Biochemist: The starting design is a nanobody against the thiamine biosynthesis protein ThiS from Methanosphaera.

The target sequence is: MTIKLINKKDIKDIEISENTTIADILKKEEIPIETVVVKLNGDTVTEDEKVKNGDELEIIKVIYGG

The nanobody sequence is: QWQLVESGGGLVQAGGSLRLSCTASGFTFSDLRMGWYRQTAGNEREWVAFILPSGATYYADSVEGRFTISRDNAKNTVYLQMNSLKPEDTAVYYCAAVQVDKERDIAIMYWGQGTPVTVSS

Structure prediction before any mutation:
């Protein structure tokens, strides 16, 4: 199945298997899980959620506030 | 105004255990990703563990199997149980909270003051 991965200006479709979690995608994409948070179809979600075919996953970089 | 306050650090012999605590205020705690980082002299802070609002946990490879992160939303507190401690675990340990600003589409990490842990051989 295919999802859209949005990482700032980089937008691409990626091939993934069934029962793939957001954490699995981050590992496959070599994105350190601690450095980002994610939105799934515009909603802030946790990295342990599974994705479905046609989902949009947006990567948001964590910024140090203080 | 927000605050993150760590406690529980100290001196322990290799093979021993410590439990760190961090109490958060000024946040909606149940919505936060909470975590622990550590820093040795002359190095950048290193990620140790985080726990999601869902309760799901993730660990750096160097501590997995030895450290356990947990949270108590009723007390606005996150814990780090550190077992089988090694001298390499010696560091200042920092509590971290990640808050998402939905209007700006950014995520901001906030840090506590740190609690020192020394593991002697």
């Amino acid at each position: 199945m295919t999802i859209k991965l949005i990482n700032k200006k980089d937008i691409k479709d990626i091939e993934i298997s069934e029962n793939t979690t957001i954490a699995d995608i981050l590992k496959k994409e070599e994105i350190p899980i601690e450095t980002v948070v994610v939105k799934l179809n515009g909603d802030t979600v946790t990295e342990d959620e599974k994705v479905k075919n046609g989902d949009e996953l947006e990567i948001i970089k964590v910024i140090y506030g203080g | 105004q927000w605050q993150l306050v760590e406690s529980g650090g100290g001196l322990v012999q290799a093979g021993g255990s410590l439990r760190l605590s961090c109490t958060a205020s000024g946040f909606t705690f149940s919505d936060l990703r909470m975590g622990w980082y550590r820093q040795t002299a002359g190095n950048e802070r290193e990620w140790v563990a985080f726990i999601l609002p869902s309760g799901a946990t993730y660990y750096a490879d160097s501590v997995e199997g030895r450290f356990t992160i947990s949270r108590d939303n009723a007390k606005n507190t996150v814990y780090l149980q550190m077992n089988s401690l090694k001298p390499e675990d010696t560091a200042v340990y920092y509590c971290a909270a990640v808050q998402v600003d939905k209007e700006r589409d950014i995520a901001i990490m906030y840090w506590g003051q740190g609690t020192p842990v020394t593991v002697s051989s």

How does it sit?

Structural biologist: All structures and effects here are model predictions, untested by experiment. Numbering is sequential along each chain, not by antibody convention.

In CDR1, binder R33 hydrogen-bonds to the backbone of target I33, E34 and V36. In CDR2, F50 and Y58 rest against target I33, while positions 52 to 56 meet the target's T46 to D48 loop. In CDR3, A107 and M109 form backbone hydrogen bonds with the target's C-terminal tail, and D105 makes a salt bridge with target K39.

Biochemist: What happens with F50I/Y58S in the binder?

Structural biologist: F50 touches target I33 and E34, and Y58 touches A23 and I33. The modelled interface deteriorates, and no reliable pose emerges. Losing the aromatic cover over I33 may be responsible, but the edits cannot be separated.

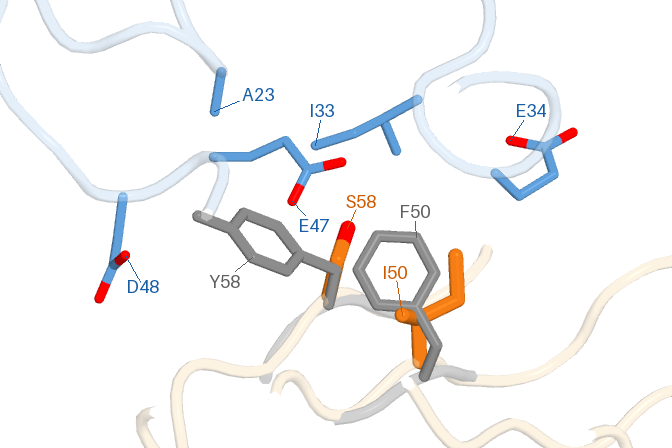
F50I/Y58S is overlaid on the earlier pose near target A23, I33 and E34, with old side chains gray, new ones orange and target residues blue. The close-ups each come from a single predicted structure, whose polar contacts are dashed; the text goes by what most predictions agree on, which may be fewer bonds.

Biochemist: And L52R/Y110T?

Structural biologist: L52 lies against target T46 and E47, and Y110 against G65. The predicted effect is negative. Arginine might seem suited to this acidic loop, but without a dependable pose the cause stays open.

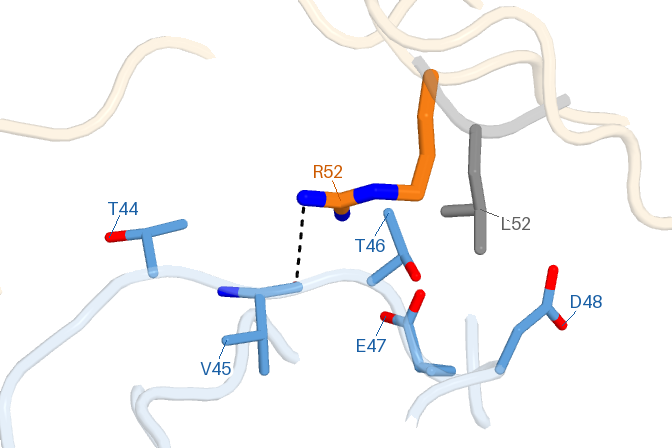
L52R is shown beside target T46, E47 and D48.

Biochemist: What about A107L alone?

Structural biologist: A107 nestles against target V37 and V62, its backbone bonded to I63. The modelled interface deteriorates sharply. The candidate cannot be placed confidently, but leucine probably needs more room than this close backbone pairing allows.

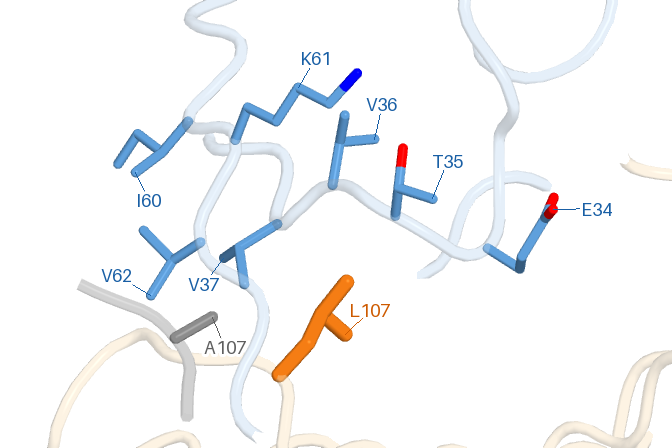
A107L is shown among target V37, I60 and V62.

Biochemist: How does M109L fare?

Structural biologist: M109 contacts target V62 and Y64, with backbone hydrogen bonds to I63 and G65. The predicted effect is about neutral. Leucine keeps all these contacts, suggesting that a similarly sized hydrophobic side chain can do the job. The starting design remains the best design so far.

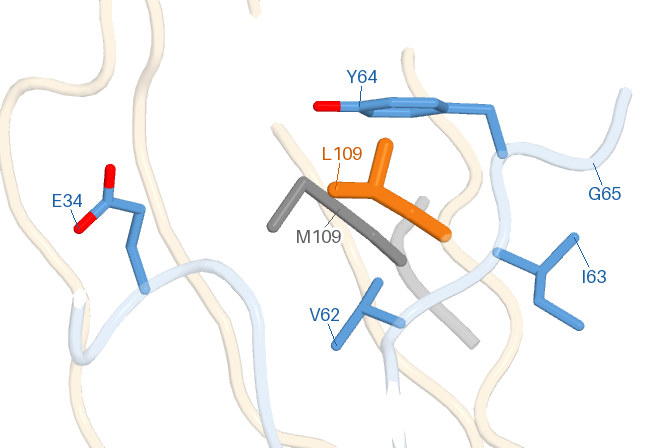
M109L is shown with target V62, I63, Y64 and G65.

Biochemist: What does A56T/I106E do?

Structural biologist: A56 touches target D48, while I106 only grazes I60 and I63. The modelled interface improves, and both edits carry forward. T56 adds a hydrogen bond to D48, and E106 remains peripheral. Binder L52 also gains contact with target D48, and binder D105 with target K39. A hydroxyl donating to a carboxylate is a plausible benefit, though neither edit is isolated.

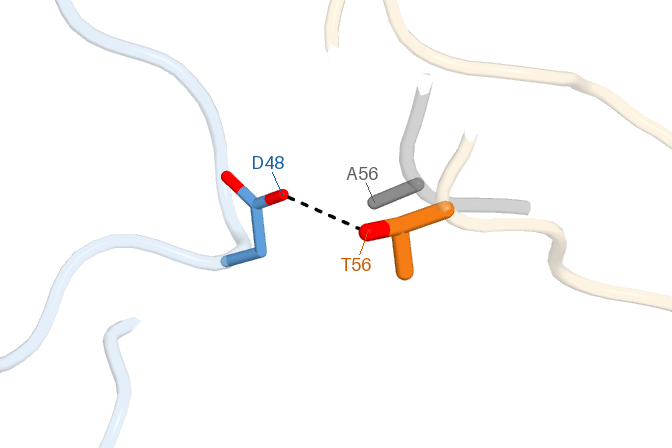
A56T is shown next to target D48.

Biochemist: On that background, what about Y58N/A107F?

Structural biologist: Y58 covers target A23 and I33, and A107 meets V37, V62 and the I63 backbone. The predicted effect is strongly negative, with no trustworthy pose. Crowding at 107 would fit the A107L result, although losing the tyrosine ring could contribute.

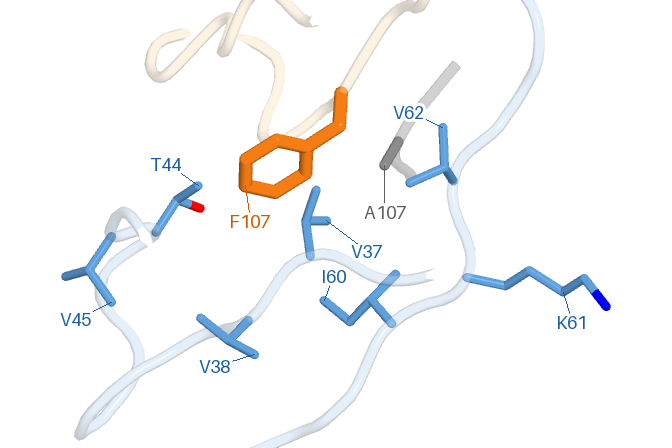
A107F is shown near target V37, T44 and V62.

Biochemist: And L52A/Q99Y?

Structural biologist: L52 now touches target T46 and D48, whereas Q99 has no persistent target contact. The predicted effect is positive, making this the best design so far. A52 keeps only T46, Y99 finds no steady partner, and binder R33 stops packing against target E34. These contacts do not explain the gain.

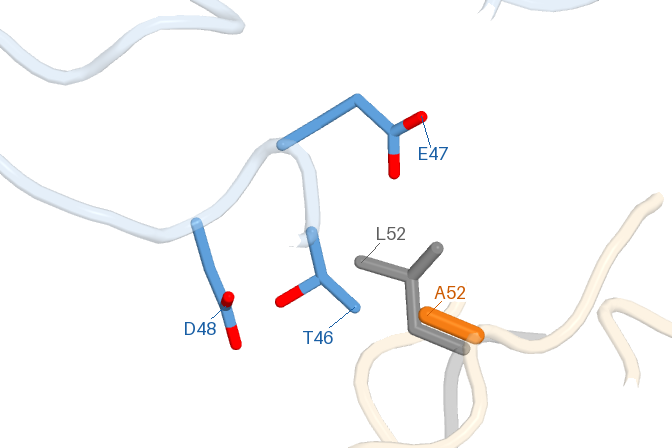
L52A is shown alongside target T46, E47 and D48.

Biochemist: How about T56N/D105L?

Structural biologist: T56 hydrogen-bonds to target D48, and D105 pairs with K39. Here the modelled interface deteriorates greatly, leaving the pose uncertain. Leucine cannot form the salt bridge, and asparagine may not reproduce threonine's geometry.

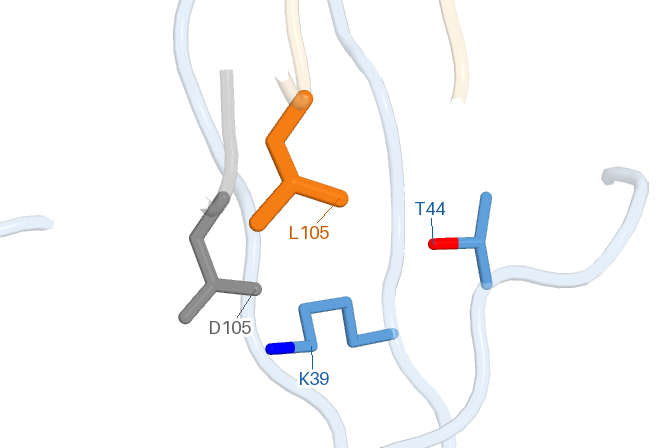
D105L is shown with target K39 and T44.

Biochemist: What comes of Y58F/D105P?

Structural biologist: Y58 rests on target A23 and I33, and D105 bridges to K39. The predicted effect is negative. F58 keeps its partners and adds target E47, but P105 merely brushes I60. Binder E106 and A107 gain contacts with target I63 and K61 respectively, while binder P53 loses target T46. The missing salt bridge seems the likeliest cost, though the edits are confounded.

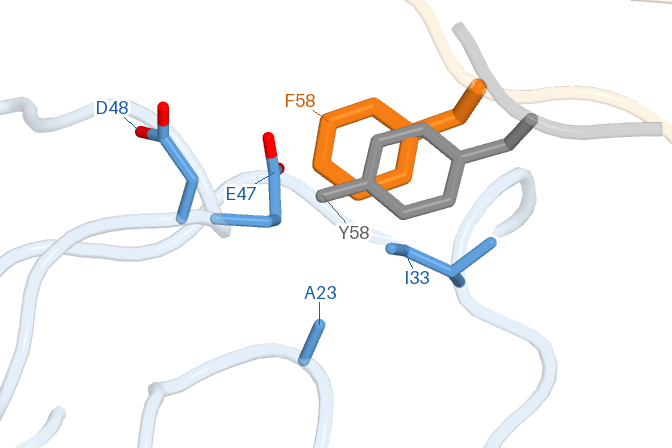
Y58F is shown against target A23, I33 and E47.

Biochemist: And T56K/A107M?

Structural biologist: T56 bonds to target D48, and A107 sits against V37 and V62. The modelled interface deteriorates markedly, and no pose is convincing. Methionine may overfill the space at 107, so this says little about whether lysine could pair with D48.

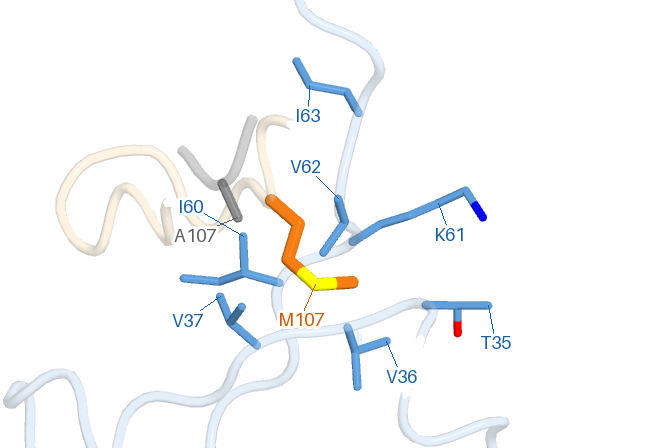
A107M is overlaid on the earlier pose near target V37, V62 and I63.

Biochemist: What does E106L do by itself?

Structural biologist: E106 only skims target I60. The modelled interface improves, so L106 joins the best design so far. Leucine just grazes target I63, too little contact to explain much. Perhaps a nonpolar side chain suits the neighbouring isoleucines better than a charge does, in which case A56T may have masked a cost of I106E.

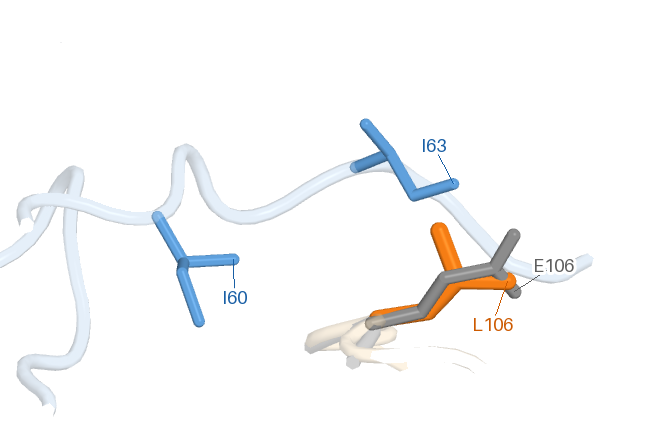
E106L is shown near target I60 and I63.

Biochemist: And M109A?

Structural biologist: M109 lies against target V62 and Y64 while pairing with the tail's backbone. The predicted effect is large and negative. Alanine retains the backbone bonds and Y64 but loses V62, and binder I108 loses contact with target I63. Since leucine is tolerated, hydrophobic reach to V62 appears to matter.

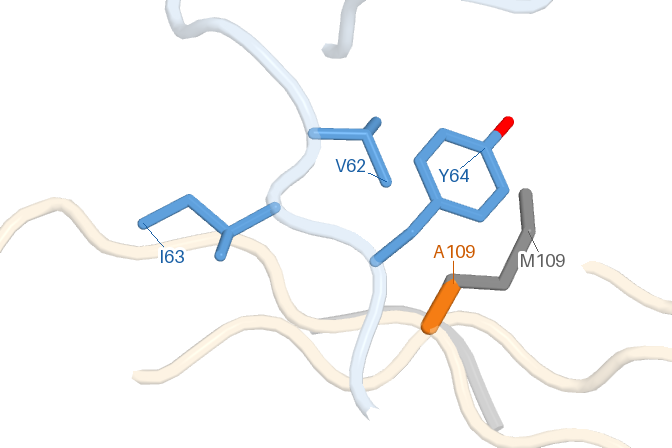
M109A is shown beside target V62, I63 and Y64.

Biochemist: How does F50L/L106Y compare?

Structural biologist: F50 now contacts target I33, E34 and E47, and L106 brushes I63. The modelled interface deteriorates substantially. L50 no longer reaches E47, and Y106 stays marginal. Binder R33 gains a hydrogen bond to the target I33 backbone, but binder A52 and S54 lose target T46. The ring at 50 may help seat CDR2, although Y106 could share the blame.

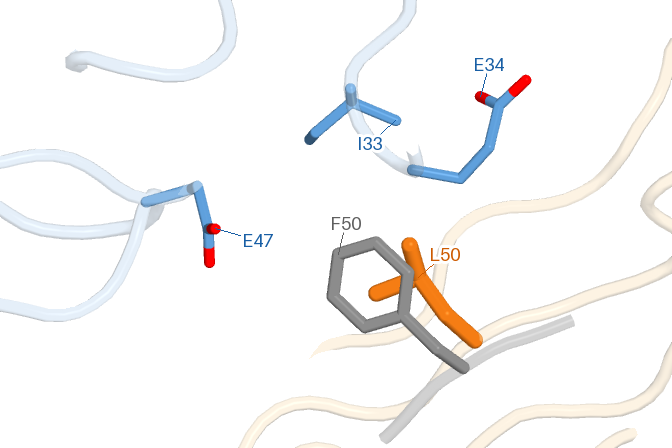
F50L is shown with target I33, E34 and E47.

Biochemist: What about Y58L/Y110I?

Structural biologist: Y58 spans target A23, I33 and E47, and Y110 touches G65. This candidate's predicted effect is strongly negative, and its placement is unresolved. Flat rings may cover these surfaces better than branched side chains do.

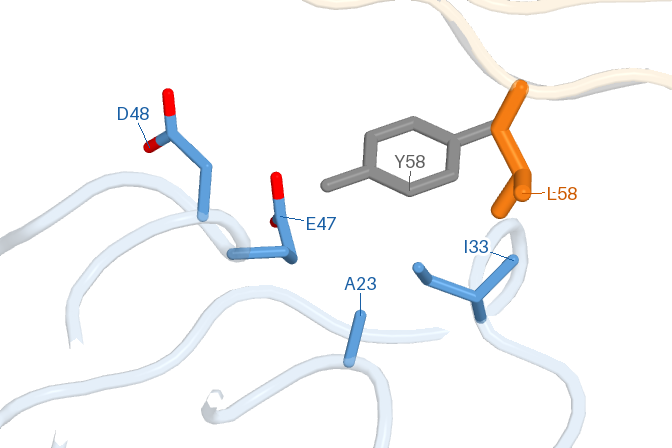
Y58L is overlaid on the earlier pose beside target A23, I33 and E47.

Biochemist: And R33Y/Y110N?

Structural biologist: R33 bonds to the backbone of target E34 and V36 and now forms a salt bridge with E47, while Y110 meets G65. The modelled interface deteriorates severely, with no credible pose. Tyrosine lacks arginine's charge and multiple hydrogen-bond donors, a likely cost that cannot be separated from Y110N.

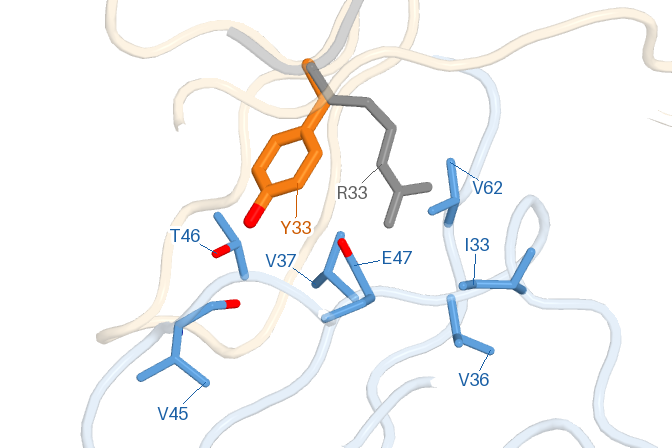
R33Y is overlaid on the earlier pose near target I33, V36 and E47.

Biochemist: What happens with D105Q/I108Y?

Structural biologist: D105 pairs with target K39, and I108 leans on I63. The predicted effect is heavily negative. Y108 keeps I63 and adds G65, but Q105 scarcely reaches K39 or I60. Binder R33 gains contacts with target I33 and E34, while binder S54 loses target T46. Losing the charge pair plausibly outweighs the additions, in line with the other D105 candidates.

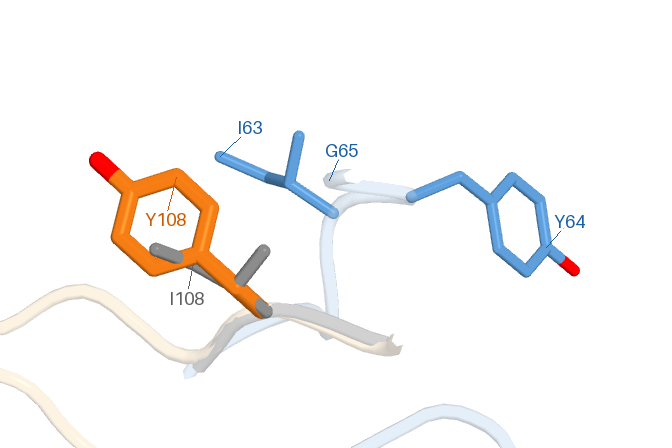
I108Y is shown along target I63, Y64 and G65.

Biochemist: How about V100A/A107L?

Structural biologist: V100 touches target V37 and T44, and A107 touches V37 and V62. The modelled interface deteriorates steeply, and the pose is indeterminate. A107L does similar damage alone, so trimming V100 apparently offers no rescue.

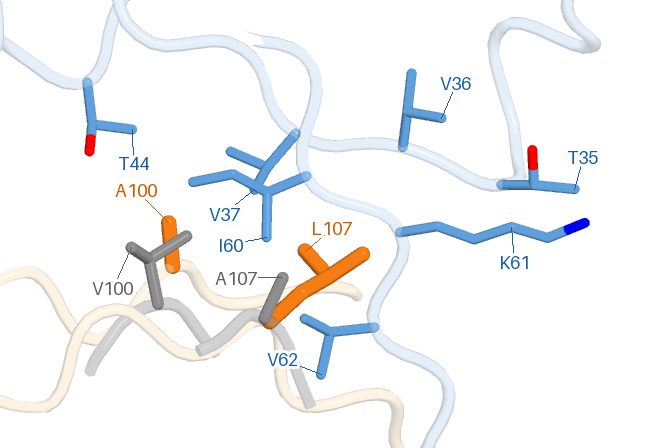
V100A/A107L is shown among target V37, T44 and V62.

Biochemist: And P53S/D105P?

Structural biologist: P53 rests on target T46, and D105 holds K39. The predicted effect is strongly negative, with no reliable pose to inspect. The lost salt bridge may matter again, and moving proline into or out of a loop could reshape it.

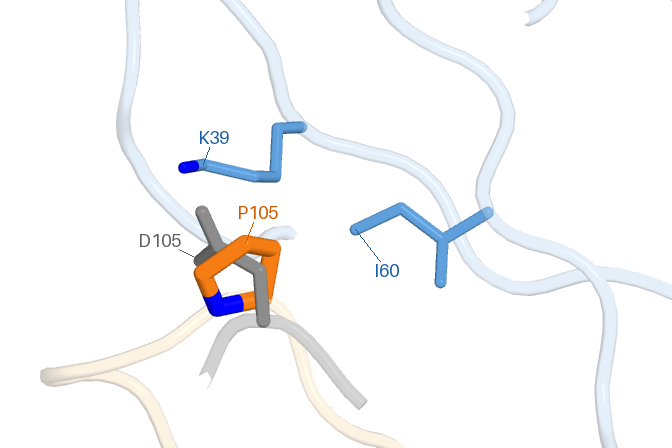
D105P is overlaid on the earlier pose near target K39 and I60.

Biochemist: Which candidate is best overall?

Structural biologist: The one carrying L52A/A56T/Q99Y/I106L relative to the start. Its modelled interface improves greatly on the starting design's, though confidence in that interface is only moderate.

Its sequence is: QWQLVESGGGLVQAGGSLRLSCTASGFTFSDLRMGWYRQTAGNEREWVAFIAPSGTTYYADSVEGRFTISRDNAKNTVYLQMNSLKPEDTAVYYCAAVYVDKERDLAIMYWGQGTPVTVSS

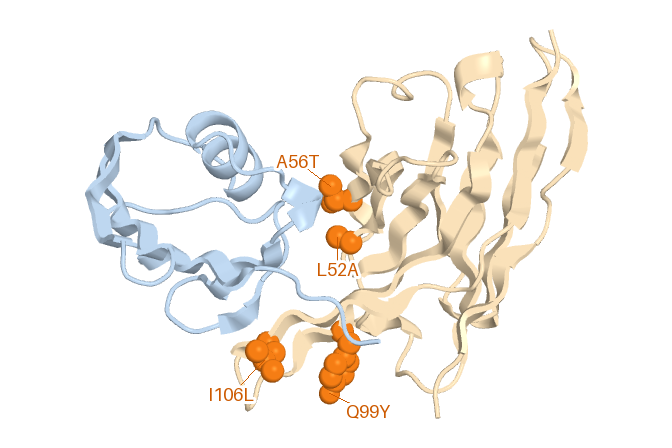
The whole complex is shown with the target pale blue, the binder pale orange and side chains that differ from the start as orange spheres.

Biochemist: So what does this target want from a binder?

Structural biologist: The predictions favor a CDR3 that pairs with the backbone of the target's tail, with a small alanine at binder 107 and methionine or leucine at 109 to reach target V62. At binder 106, they prefer leucine to glutamate. Single edits support those choices.

The rest comes from paired edits and is less certain. The models favor binder R33 for the target backbone and E47, aromatic rings at binder 50 and 58 over target I33, threonine at binder 56 for target D48, and aspartate at binder 105 for target K39. Binder A52 and Y99 help as a pair, for unclear reasons. The predictions argue against enlarging binder 107, cutting 109 back to alanine, removing the charge at 33 or 105, or giving up the rings at 50, 58 and 110.